A phenylalanine on a helix of DNA polymerase III subunit theta, from Escherichia coli O157:H7, stood out in this binding site: charged, aliphatic and aromatic side chains of a 92-residue helical minibinder all gathered around it.

The target sequence: MLKNLAKLDQTEMDKVNVDLAAAGVAFKERYNMPVIAEAVEREQPEHLRSWFRERLIAHRLASVNLSRLPYEPKLK

The starting binder: SKEELEALLNGMTRAMALAVSKGGSDEELKEEILEKLDELEEIAKDYPELKELIEEFREVVKEMSEINEFEAIDRTMKIHFDFEDEVKELLN

Predicted structure:
Amino acid sequence: MLKNLAKLDQTEMDKVNVDLAAAGVAFKERYNMPVIAEAVEREQPEHLRSWFRERLIAHRLASVNLSRLPYEPKLK
Amino acid sequence: SKEELEALLNGMTRAMALAVSKGGSDEELKEEILEKLDELEEIAKDYPELKELIEEFREVVKEMSEINEFEAIDRTMKIHFDFEDEVKELLN
Repeated sequence: MLKNLAKLDQTEMDKVNVDLAAAGVAFKERYNMPVIAEAVEREQPEHLRSWFRERLIAHRLASVNLSRLPYEPKLK
Repeated sequence: SKEELEALLNGMTRAMALAVSKGGSDEELKEEILEKLDELEEIAKDYPELKELIEEFREVVKEMSEINEFEAIDRTMKIHFDFEDEVKELLN
């Protein structure tokens, strides 16, 4: 039964969507794709813009760490 | 149809957003995402490029408890933008 996805209220989904937008900004920055972080922030609901900025900082740090880690897919 | 493409984009975006925000450590959520991908793949059967992207994301979801969480997010974001681009192409 898909209760977890159906049970997320709109407020929780709004926060999850804001997190995705922040991940998208960090991704585009890592790959030198055109993006303006402040423009993306303004697209977010005003009460969630501080959440967006927090998540953007976290995703930017993760992007730096990914470029330093050796990536070796497991052979199965 | 436009309705199928919109349902695919909305459903896939929701699933990917949940994986980015909540992934890795929540096996119940992981299983619910996989069930949602089954629904989306059925809708996508006439759209082979979208179906392929759904299968790529399914592999990320299956692996996300085994790989570095940030690697899973990076792979998810690549799929997200490829999926958006393909849906936009199909809607035009």

All structures and binding effects described here came from computation, not from measurement.

That phenylalanine, F27, faced the binder's helix 4, along with target L20, A23 and Y31. Binder helix 1 lay across target M13 and V16, while helix 2 met the target's N-terminal segment. Each variant was made from the working design, the best binder up to that point.

The first variant combined N68->W, I73->V and K78->Y, and was predicted to harm binding. Binder K78 had rested against target F27, whereas N68 and I73 had only grazed the target. The variant could not be placed reliably, so no new contacts were available to explain the loss.

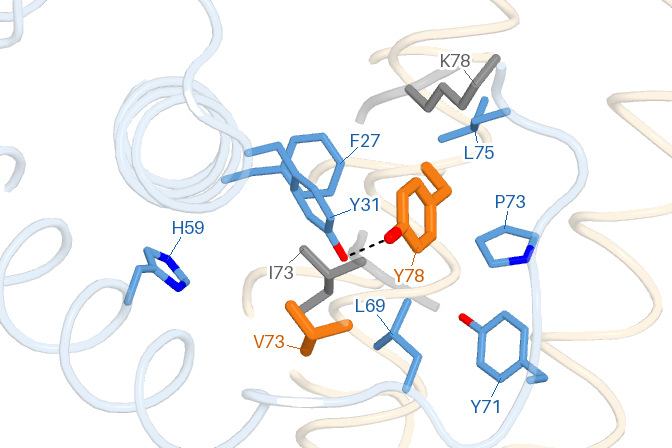
K78->Y and I73->V near target F27, Y31 and H59, with old side chains gray, new ones orange and target residues blue. Throughout, dashed lines are the polar contacts of just the one model drawn; the description keeps to bonds found in a majority of the models.

The complex bearing V20->W, K22->M and N68->V was likely far looser than with the working design. Again no dependable structure emerged. Methionine could not keep the salt bridge from binder K22 to target E12, and tryptophan may have been too large where binder V20 had just reached target D19, L20, A23 and H59.

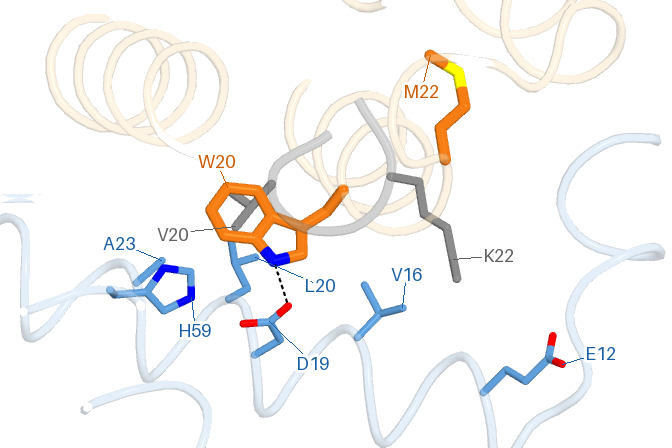
V20->W and K22->M with target E12, D19, L20 and A23.

Predicted affinity following N68->M, F70->V and K78->L turned out lower. Binder M68 settled against target L69, V70 still met target A62 and L66, and L78 still met target F27. Binder F81 lost touch with target G24, but contacts were gained elsewhere, leaving no clear cause.

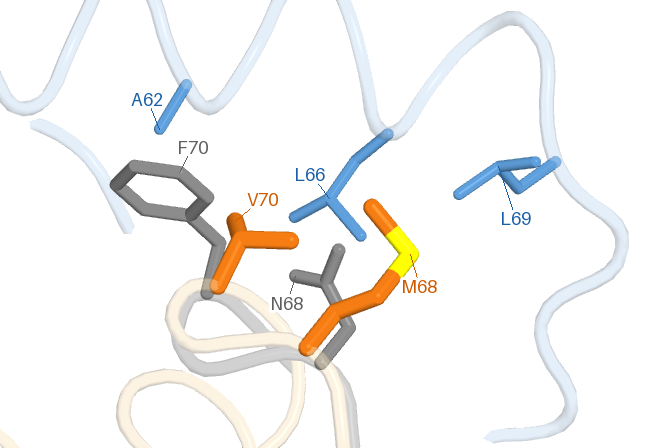
F70->V and N68->M beside target A62, L66 and L69.

When A15->L, E32->D and K36->D were introduced, the modelled complex was tighter. Binder A15 had lacked a steady partner, but the longer leucine reached target L2 and L5. Where K36 had leaned on target L5, D36 hydrogen-bonded to target N4 and the backbone of N4 and L5, and the shorter D32 stayed against N4. Binder E35 also bonded to target N4, while binder E39 and L40 closed around target L2. A carboxylate suits exposed backbone NH groups, and leucine suits other leucines, so the mutations plausibly secured the N-terminal segment together. All three entered the working design.

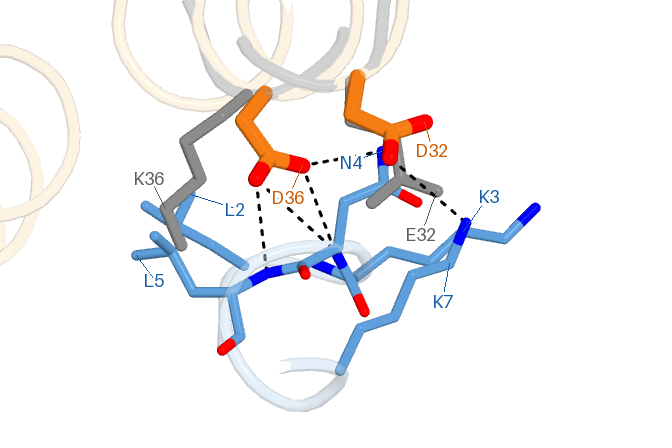
E32->D and K36->D near target L2, N4 and L5, with the old binder laid onto the new pose.

The short version for L15->G, D32->E and D36->K: likely worse binding. Neither G15 nor K36 held the target steadily, E32 moved to target L5 and A6, and the supporting contacts from binder E35, E39 and L40 disappeared. This fitted the idea of a shared grip on the N-terminal segment.

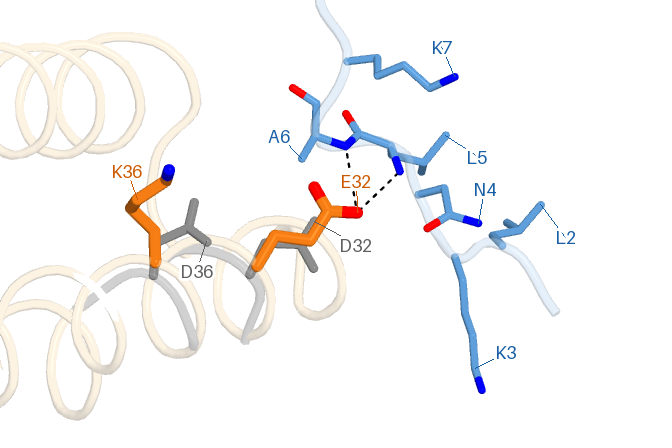
D32->E and D36->K along target L2 through K7.

Next came L15->Y, E35->L and D36->I. The computed verdict: a loss. Y15 only brushed target L5, and the nonpolar L35 and I36 could not replace the side-chain hydrogen bonds to target N4. The binder also shifted, giving up helix 1 contacts with target L8, V16 and D19.

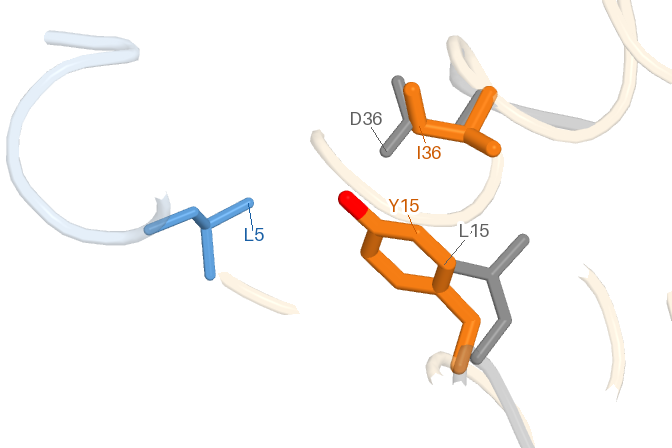
D36->I and L15->Y near target L5, with the old binder superimposed on the new pose.

For predicted binding, M77->F, K78->Q and D82->E were very harmful. Binder M77 had nestled among target L20, A23 and F27, with K78 also on F27 and D82 making no lasting contact. A rigid ring may fit there less well than flexible methionine, though no trustworthy structure was obtained to show it.

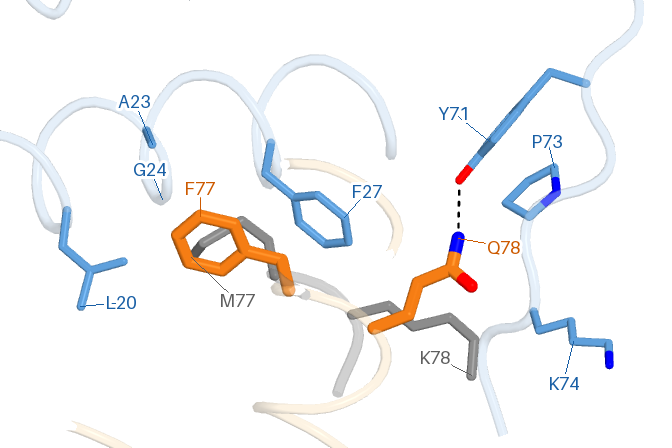
M77->F and K78->Q with target L20, A23, G24 and F27.

The complex bearing R14->K, F70->A and I79->V was likely slightly tighter, and this variant became the working design. K14 kept the arginine's contacts with target L5 and M13, A70 still touched target A62 and L66, and position 79 remained without a partner. The ring at 70 thus seemed dispensable, but the contacts did not explain the gain.

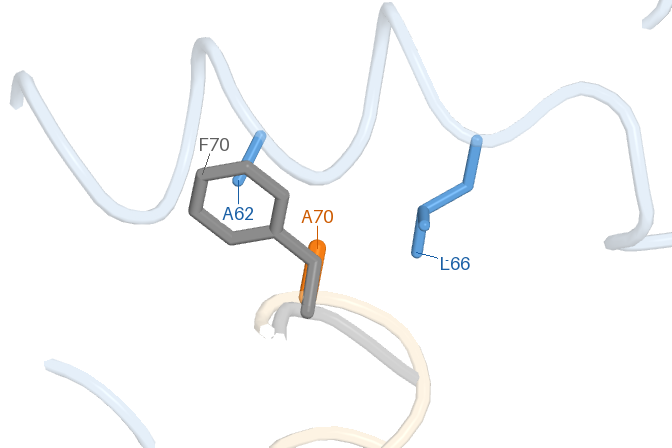
F70->A facing target A62 and L66.

Computed affinity after K14->R, D32->E and A70->F came out slightly lower. R14 had the same partners as lysine, and F70 spread onto target R30 and S63. However, E32 lost the backbone hydrogen bond to target N4, and binder S21 no longer lay against target D19. Covering more surface did not guarantee a better prediction.

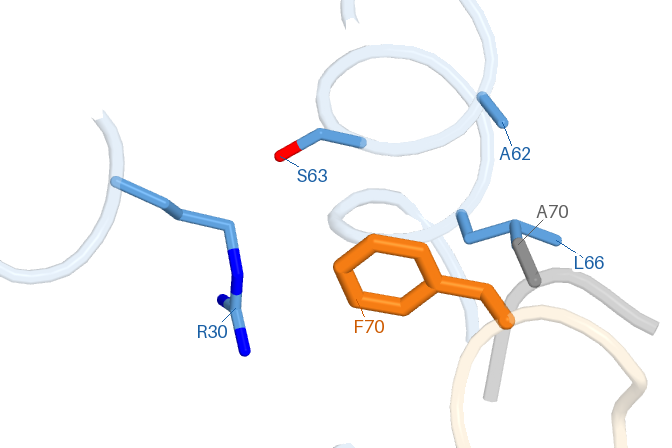
A70->F among target R30, A62, S63 and L66.

With R58->K, E71->K and M77->F introduced, the modelled complex was weaker. The new lysines made little or no contact, like the residues they replaced. F77 kept the methionine's partners and added target G24, while binder F81 lost target G24 and K28, suggesting that one ring crowded out the other. Binder K78 also came near the like-charged target R68.

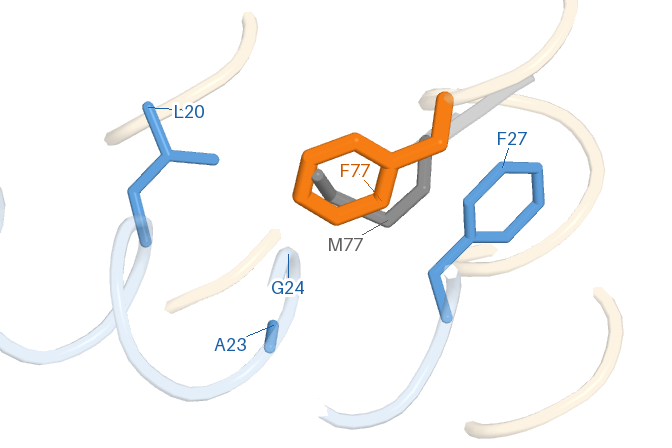
M77->F against target L20, A23, G24 and F27.

In short, D32->E, D36->I and E84->Q likely left binding unchanged, and they were not kept. I36 retained target L2 but lost the hydrogen bond to N4, while Q84 had no steady partner. E32 now bonded to the backbone of target K3, N4 and L5, perhaps taking over the role of the acid at 36.

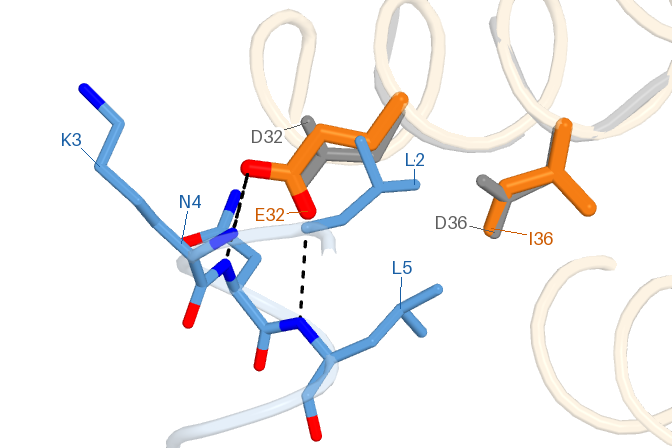
D32->E and D36->I along target L2 through L5, with the old binder laid onto the new pose.

For M16->I, E52->K and E69->K, the predicted verdict was a slight gain. I16 just reached target L20, which methionine had not steadily done, and positions 52 and 69 stayed out of contact. Binder H80 also met target L20, and binder E39 bonded to the backbone of target M1. The benefit may have been indirect, and all three mutations were carried forward.

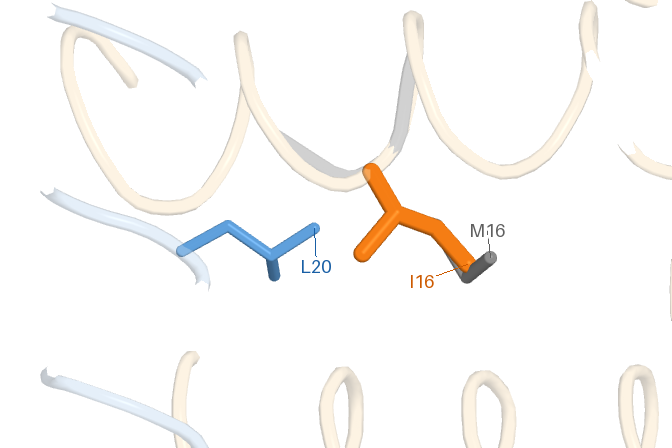
M16->I beside target L20.

The mutations I16->N, L18->F and E71->Y were inconsequential for predicted binding and were set aside. N16 still grazed target L20, F18 added target M13 to the leucine's partners, and Y71 reached target E72 and the backbone of P73. Lost hydrogen bonds from binder D32 and D36 to target N4 and K3 may have offset these additions.

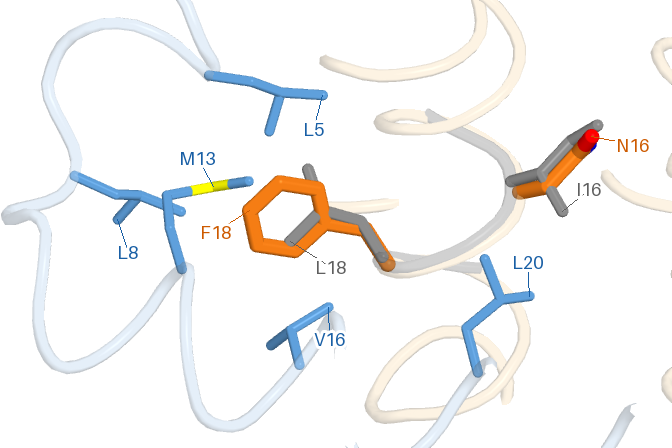
L18->F and I16->N with target L5, L8, M13, V16 and L20.

The binder bearing K30->R and E66->K likely formed a tighter complex, and it became the working design. Neither position held the target before or after. Elsewhere, binder L18 gained target M13 and binder N68 gained target L69. Altered charge or helix packing might have contributed, but no direct contact accounted for the result.

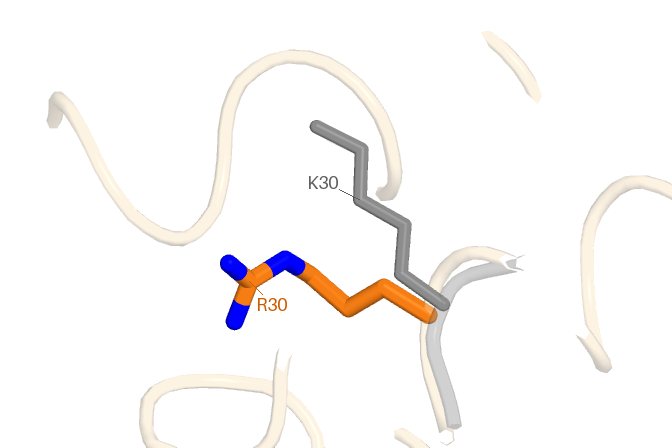
K30->R, with no target residue close enough to be drawn.

Expected affinity following N10->G, D46->N and E84->Q was about the same, so the working design stood. None of these positions had a steady partner in either form. Binder L15 slipped off target L2 and L5 without evident cost, a caution against reading too much into a single contact.

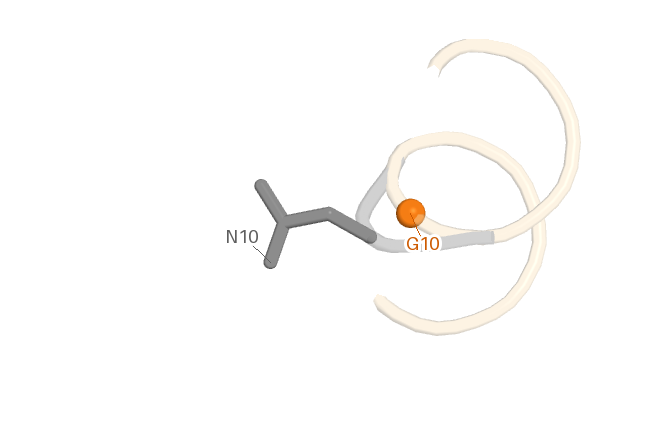
N10->G, with no target residue near enough to appear.

When G11->V, E35->Q and I73->H were introduced, the predicted complex was far weaker. V11 pressed on target L2, which glycine had only skimmed, while Q35 kept the bond to target N4 and H73 remained at the edge of target H59. Binder L15, S21 and K22 lost their packing against target L2, D19 and E12, respectively. Valine may have wedged helix 1 away, although its effect was not isolated.

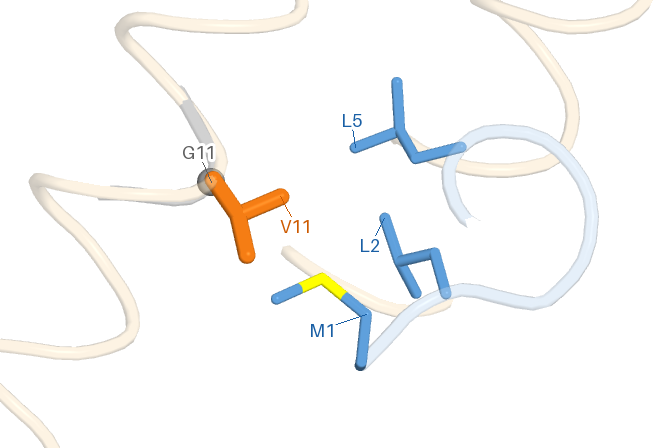
G11->V near target M1, L2 and L5.

The short version for I16->M, A70->Y and K78->Q: likely poorer binding. M16 let go of target L20, and Y70 found no partners beyond those of alanine. Binder K78 had lain along target F27, Y31 and L75 and hydrogen-bonded to Y31. The shorter glutamine kept only the Y31 packing and bonded to target Y71 instead, possibly a poor exchange.

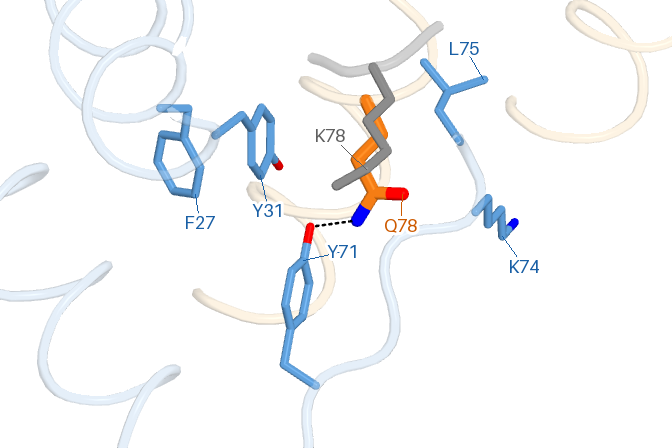
K78->Q among target F27, Y31, Y71 and L75.

The best design overall carried R14->K, A15->L, M16->I, K30->R, E32->D, K36->D, E52->K, E66->K, E69->K, F70->A and I79->V. It was predicted to bind far better than the starting binder, with moderate confidence in the modelled interface.

Its sequence: SKEELEALLNGMTKLIALAVSKGGSDEELREDILEDLDELEEIAKDYPELKKLIEEFREVVKEMSKINKAEAIDRTMKVHFDFEDEVKELLN

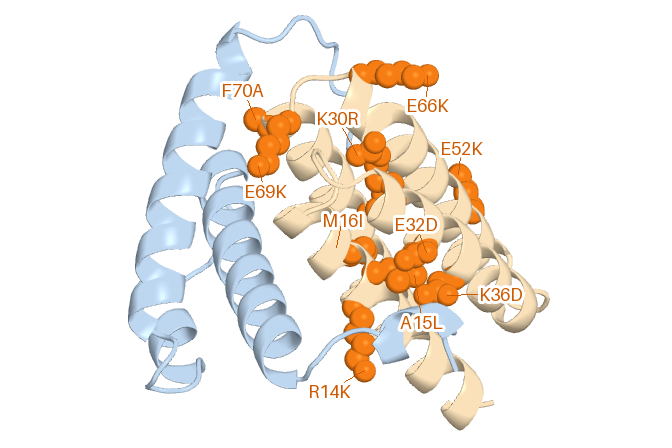
The final complex, with the target pale blue, the binder pale orange and side chains that differ from the start as orange spheres.

The predictions favored a binder that covered the target's F27 patch with flexible M77, long K78 and aromatic F81, while acidic D74 engaged target R30 and Y31. On helix 1, they favored nonpolar A17 and L18 over target V16, with polar S21 and basic K22 meeting target D19 and E12. At the target's N-terminal segment, the preferred binder offered a leucine at 15 for target L2 and L5, and acids at 32, 35 and 36 for target N4 and the nearby backbone. Alanine sufficed at binder position 70.

The predictions disfavored variants that added bulk at binder position 11 or 20, put a ring at 77, replaced K78, or removed the acids at 35 and 36 together. Because mutations always came in groups, these preferences remained inferences about any single position.